Student: The target is a helix-turn-helix domain protein, with this sequence: MFMKLKIREVRKKRNLTQIELAKLTGISKSSISRYEREDLWPDMLEMEWIALAMDVKITDLFDSEVK

The starting nanobody, numbered sequentially along its chain, is: QVQLQESGGGLVQAGGSLRLSCAASERRFIIYLVGWFRQGPGKEREFAAAIRTIGGRTYYADSVKGRFTISRDNDKNTVYLQMNSLKPDDTAVYYCAALLSVRRAGYSSPSSYDYWGQGTQVTVSS

Predicted complex (target, then binder):
Amino acid sequence: MFMKLKIREVRKKRNLTQIELAKLTGISKSSISRYEREDLWPDMLEMEWIALAMDVKITDLFDSEVK
Amino acid sequence: QVQLQESGGGLVQAGGSLRLSCAASERRFIIYLVGWFRQGPGKEREFAAAIRTIGGRTYYADSVKGRFTISRDNDKNTVYLQMNSLKPDDTAVYYCAALLSVRRAGYSSPSSYDYWGQGTQVTVSS
């Protein structure tokens, strides 16, 4: 995998449950779970909502060689 | 349902300081932002300051930058507004408000906030 999502790691550092992150972002809990397992990828607007909810940069939510 | 209770208002001379508190009663809601708004006589409700409950990032209206400090006590679920160098123009009813989700409009719009306190009067005499 060239890109790796870090949503689970950041969420746990903020002491948030998947349900709480879902409520803050308006993204379903099932989608949050799938993003964390990399079974589905969020679009850029969803990445922004997740970053806002956790007070991080969008670029804190992933690693990539072309970042 | 989130219930918000402001306290700490009162009468103070120009140049003085006050500290407002906003206590949120626990429900099953997580809150994205807590904001302070104010409404002076004959004026519309205007933004003063806000704080993110996750991470603690703060926002201020230009009219209060450098004089007001918003902060949060994680242990007591309480948000504070420290108001220094007060001016007569700061006279207003100060309202605490809660914004639940990032999907609402920006932090400075009253219409973005889901729950409001009853308000506390701040009067700054010359």

All structures and effects on binding here come from computed models of the complex, not from measurements.

What does the first step, G55Y+G56S+R103I, do?

Tutor: The binder's glycines both graze target D55, and G55 also grazes R14. Binder R103 hydrogen bonds to the target backbone at T25 and G26 and rests against G26 and W49. The step is predicted to be severely damaging, and no reliable pose emerges. Isoleucine cannot make arginine's side-chain hydrogen bonds, but replacing the flexible glycines could also be responsible.

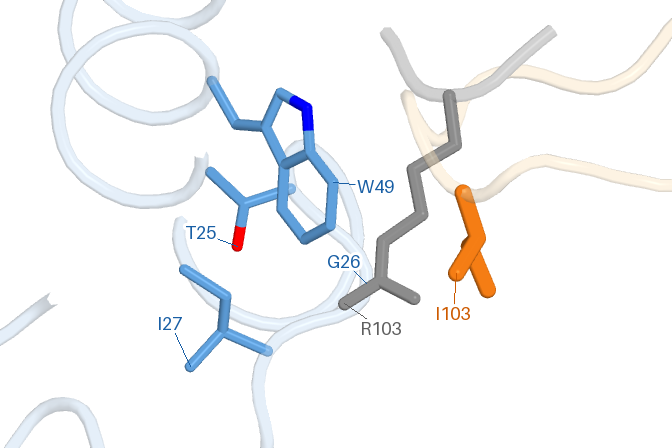
R103I is shown with target T25, G26, I27 and W49, with the old side chain gray, the new one orange and target residues blue. Only one of the repeated predictions is pictured each time, with dashes for its possible hydrogen bonds; a bond that most other predictions lack is treated as absent in the text.

Student: What about I30R+I54L+L100V?

Tutor: Binder I30 lies against target E20 and L24, I54 meets target R14, L16 and M54, and L100 brushes target K23 and L24. Predicted binding is greatly reduced. Without a trustworthy pose, the contacts cannot say which substitution is at fault.

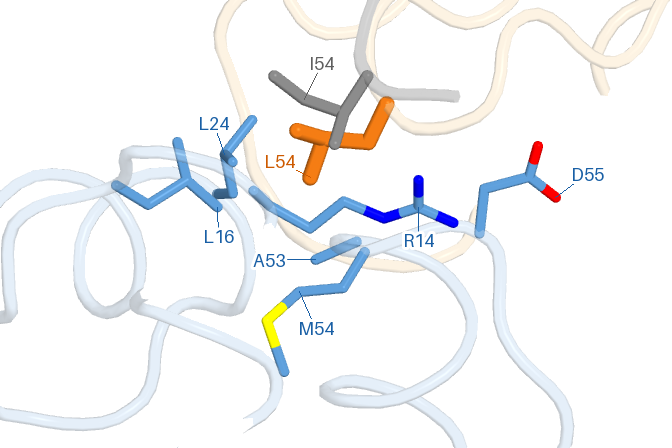
I54L is overlaid on the earlier pose, among target R14, L16, L24, A53, M54 and D55.

Student: And I30F+Y32R+R52I?

Tutor: Besides I30, this alters binder Y32, which touches target A53, and R52, which forms a salt bridge with target D55 and a hydrogen bond to the L52 backbone. It is predicted to weaken binding sharply, leaving the nanobody's placement uncertain. Removing the positive charge beside D55 is one plausible cause.

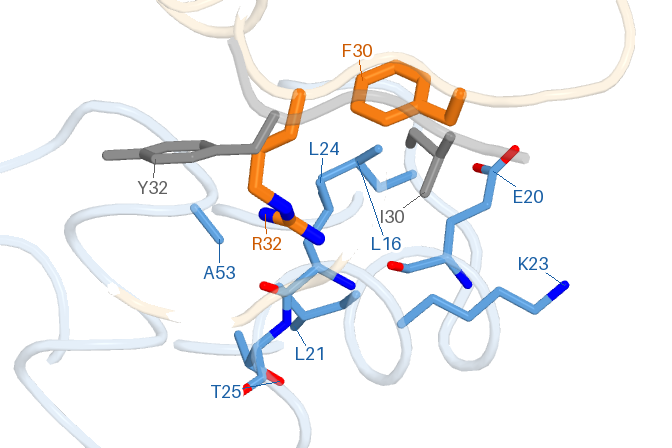
I30F+Y32R is laid onto the earlier pose, near target E20, L24 and A53.

Student: How does Y32F+R52K+G55S fare?

Tutor: The old residues meet the target around A53 and D55. The step is predicted to be tolerated, with no clear gain, so the starting design remains the current lead. Binder F32 still touches A53, suggesting that the tyrosine hydroxyl is dispensable. K52 keeps the salt bridge but not the backbone bond, and binder S55 hydrogen bonds to target D55. Gains and losses may cancel.

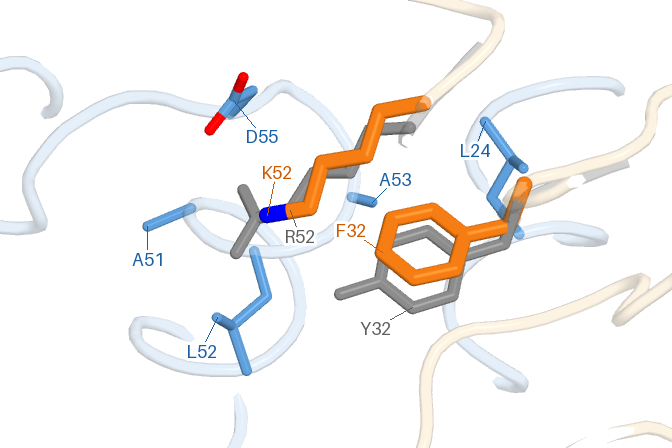
Y32F+R52K appears with target L52, A53 and D55.

Student: What happens with I30F+I31L+S101D?

Tutor: All three positions face target L24: I30 packs against it, I31 skims it, and S101 hydrogen bonds to its backbone. The combination is predicted to destabilize the complex severely, with no dependable pose. A ring at 30 may be too bulky, or aspartate may sit poorly beside backbone carbonyls.

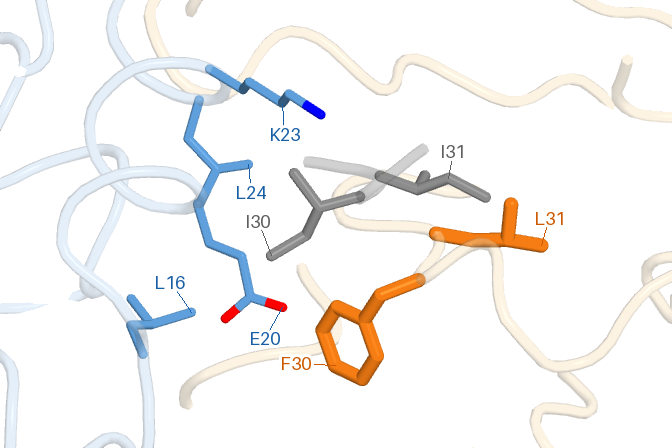
I30F+I31L is superimposed on the earlier pose, beside target L16, E20, K23 and L24.

Student: What of I30Y+Y32N+R103L?

Tutor: In CDR1, I30 contacts target E20 and L24, and Y32 contacts A53; in CDR3, R103 reaches target T25, G26 and W49. Predicted binding is drastically reduced, and the pose is unresolved. Each variant with an aromatic residue at 30 fares badly, though always alongside other substitutions.

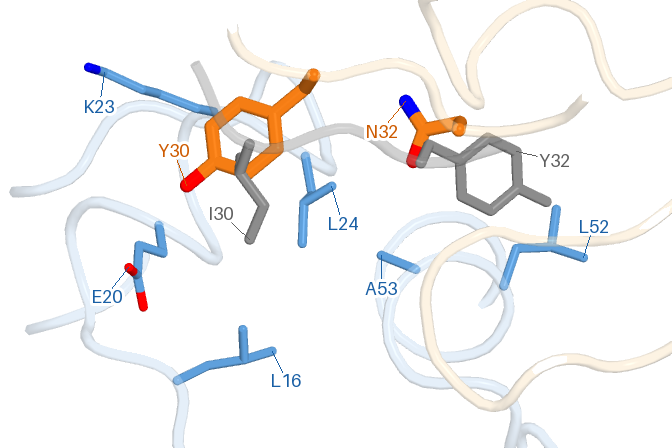
I30Y+Y32N is drawn with target E20, L24, L52 and A53.

Student: What does I54M+S101Y do?

Tutor: Binder I54 sits against target R14, L16 and M54, while S101 bonds to the L24 backbone. The pair is predicted to weaken binding. The methionine keeps the same partners, and the tyrosine spreads over target L24, T25 and G26. Binder R103 loses its hydrogen bonds there, so the ring may be crowding it out.

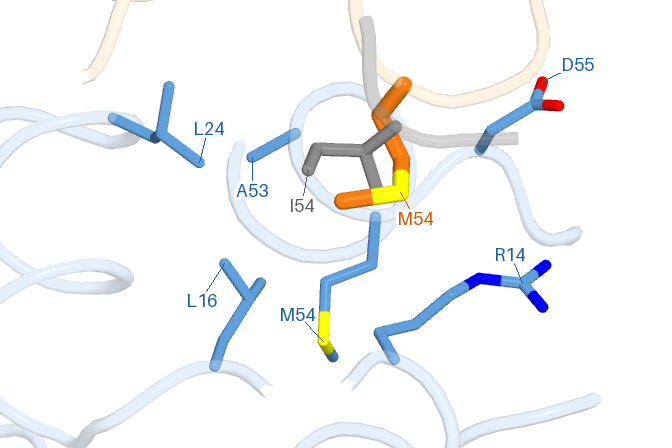
I54M is shown among target R14, L16 and M54.

Student: And I30L+L33I+S101T?

Tutor: Binder I30 and S101 meet the target helix carrying E20 and L24, while L33 has no consistent contact. Predicted binding is essentially unchanged, and the step is not kept. L30 and T101 reproduce the old contacts, as one might expect from such similar side chains.

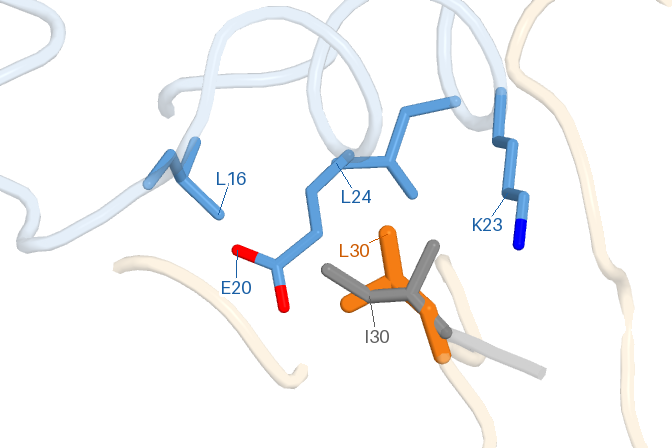
I30L appears beside target L16, E20, K23 and L24.

Student: How about I30L+R52K+S101N?

Tutor: This changes the same helix contacts, along with binder R52's link to target L52 and D55. It is predicted to be advantageous and becomes the current lead. L30 and K52 preserve their predecessors' contacts, N101 leans on target L24 in place of the hydrogen bond, and binder Y32 reaches target L52. However, binder R103 loses its hydrogen bonds and its W49 contact, so the contacts do not readily explain the gain.

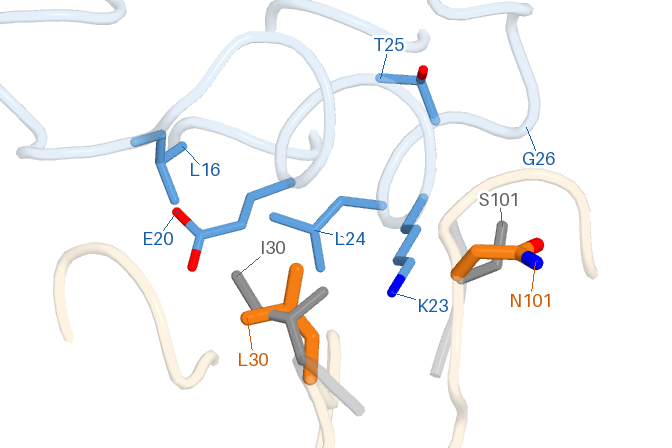
I30L+S101N is drawn with target E20, L24, T25 and G26.

Student: From that lead, what does I54V+G55S+G106N do?

Tutor: Here binder I54 touches target R14 and M54, G55 grazes R14 and D55, and G106 has no lasting contact. The step is predicted to be damaging and is dropped. V54 meets target R14 and L16, S55 hydrogen bonds to D55, and binder R103 recovers its contacts. Binder K52 loses its bond to the target L52 backbone, but no clear cause stands out.

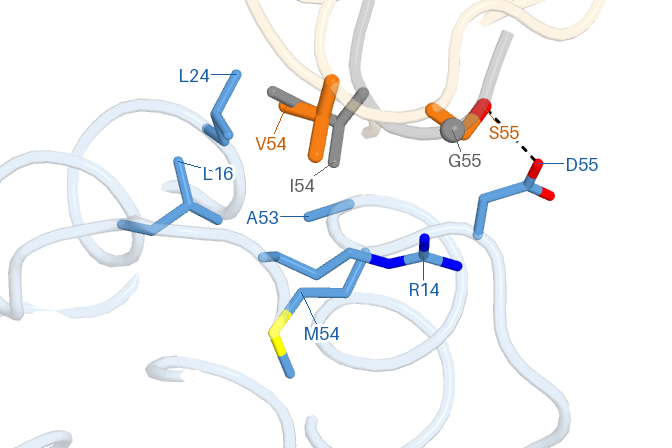
I54V+G55S is shown with target R14, L16, M54 and D55.

Student: And I31P+I54V?

Tutor: Binder I31 only brushes target L24, and I54 again touches R14 and M54. Predicted binding is improved, making this the current lead. P31 remains peripheral, while V54 contacts target R14, L16 and M54. Binder L30 leaves target L24, but binder R28 now hydrogen bonds to the target N15 backbone and lies against E20. Proline may shape CDR1 to bring R28 into reach, although its effect is not isolated.

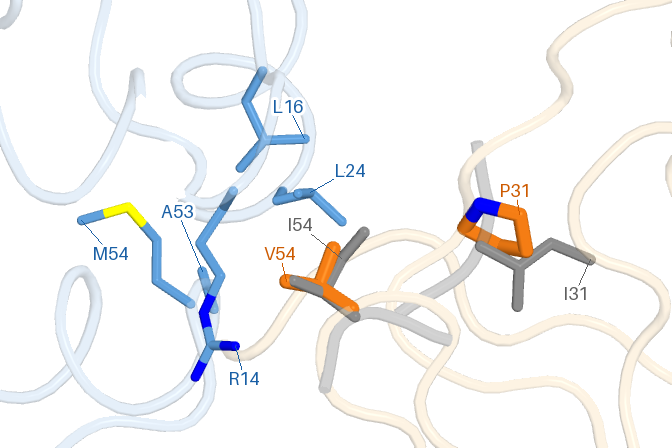
I31P+I54V appears with target R14, L16, L24 and M54.

Student: What comes of G55S+R104G+G106N?

Tutor: Binder G55 lightly touches target R14 and D55; neither R104 nor G106 has a steady partner. The step is predicted to stabilize the complex and becomes the current lead. S55 hydrogen bonds to D55, while binder K52 retains only its salt bridge. G55S and G106N also occur in a step predicted to be damaging, so R104G or the P31 background may make the difference.

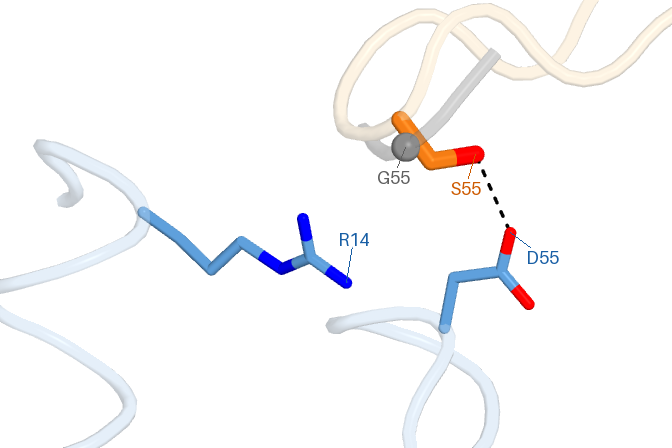
G55S is shown beside target R14 and D55.

Student: What about P31E+V54E+N101Q?

Tutor: Binder P31 skims target L24, N101 rests on it, and V54 lies against target R14 and L16. This is predicted to be highly damaging, with no credible pose. Although R14 is positive, the site around binder position 54 is largely nonpolar, so burying glutamate there may be costly. Losing the proline could contribute too.

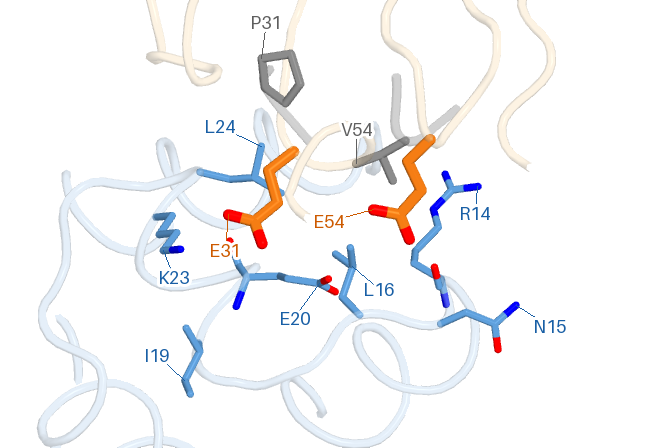
P31E+V54E is overlaid on the earlier pose, near target R14, L16, E20 and L24.

Student: How does K52Y+S55M+R103F turn out?

Tutor: Binder K52 and S55 engage target D55, and R103 bonds to the target backbone at T25 and G26. Predicted binding falls steeply, and the nanobody cannot be placed reliably. Bulky, mostly hydrophobic replacements probably leave these polar target groups without suitable partners.

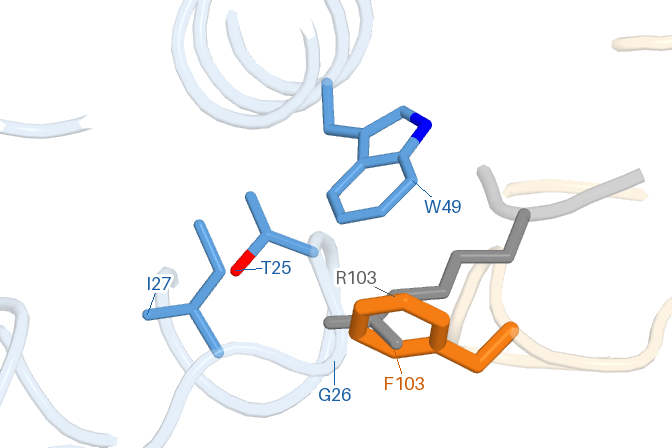
R103F is drawn with target T25, G26, I27 and W49.

Student: And R28A+V54L?

Tutor: Binder R28 bonds to the target N15 backbone and forms a salt bridge with E20, while V54 touches R14 and L16. The pair is predicted to destabilize the complex greatly. A28 makes no steady contact, and binder R57 loses a salt bridge to target D55. L54 reaches target R14, L16 and M54, but extra packing apparently cannot replace the lost polar contacts. Leucine's shape might also shift CDR2.

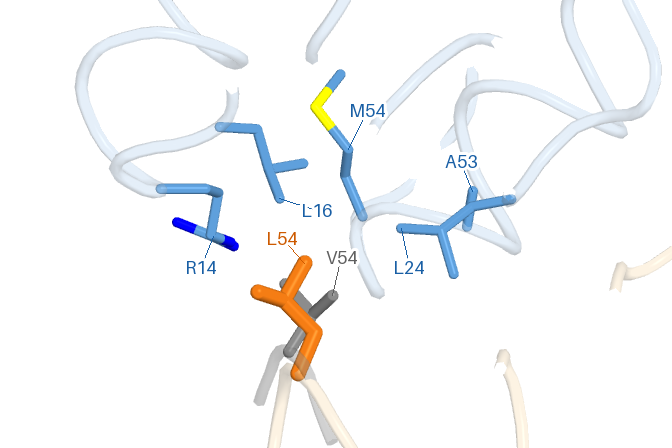
V54L appears among target R14, L16, L24, A53 and M54.

Student: What does L30I+V54I+S55G do?

Tutor: Binder L30 touches target E20, V54 touches R14 and L16, and S55 bonds to D55. These reversions are predicted to be tolerated, without a clear benefit, so the current lead stays. I30 meets target L16 and E20, and I54 meets R14 and M54. The serine's hydrogen bond and the R57 salt bridge disappear, while K52 regains its bond to the target L52 backbone, perhaps compensating.

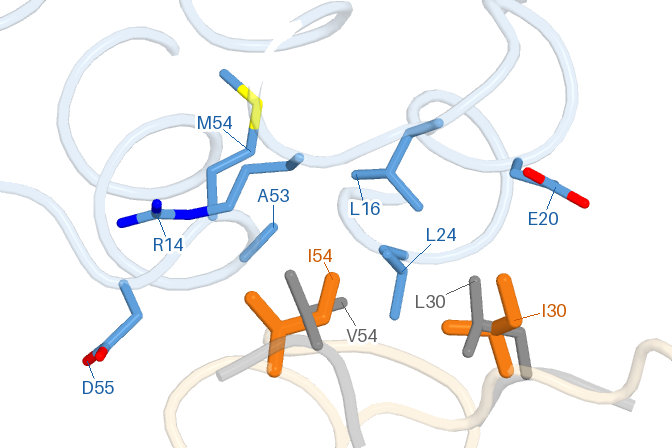
L30I+V54I is shown with target R14, L16, E20 and M54.

Student: Which design is best overall?

Tutor: The current lead, carrying I30L+I31P+R52K+I54V+G55S+S101N+R104G+G106N. Its predicted binding is far better than the starting design's, and its interface is confidently modelled.

Its sequence is: QVQLQESGGGLVQAGGSLRLSCAASERRFLPYLVGWFRQGPGKEREFAAAIKTVSGRTYYADSVKGRFTISRDNDKNTVYLQMNSLKPDDTAVYYCAALLNVRGANYSSPSSYDYWGQGTQVTVSS

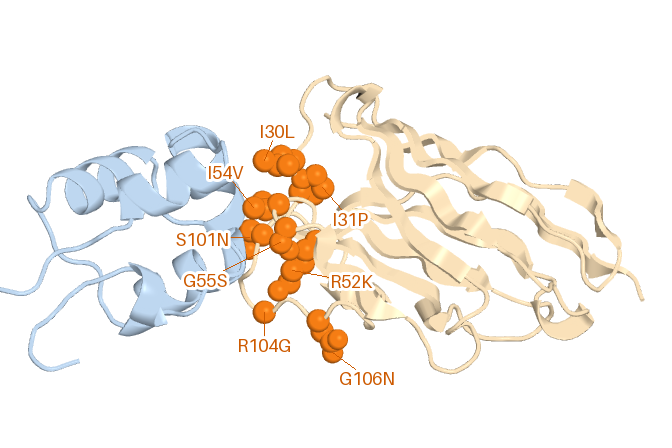
The whole final complex is shown with the target pale blue, the binder pale orange and side chains that differ from the start as orange spheres.

Student: So what does this target want from a binder?

Tutor: The predictions favor compact hydrophobic packing flanked by positive side chains. Binder V102, never varied, packs against target W49, L52 and A53 and makes a backbone hydrogen bond with L24. Around it, they favor tyrosine or phenylalanine at binder position 32, leucine or isoleucine at 30, beta-branched valine or isoleucine at 54, and a small, neutral polar residue at 101.

At the edges, they favor arginine at 28 for target N15 and E20, and arginine at 103 for the target backbone at T25 and G26. Target D55 is served by lysine or arginine at 52 together with binder R57, with serine or glycine at 55.

They disfavor combinations that remove these positive groups or introduce aromatics at 30 or 101, bulk at 55, acids at 54 or 101, or leucine or methionine at 54. Since every step combines substitutions, each of these preferences remains an inference.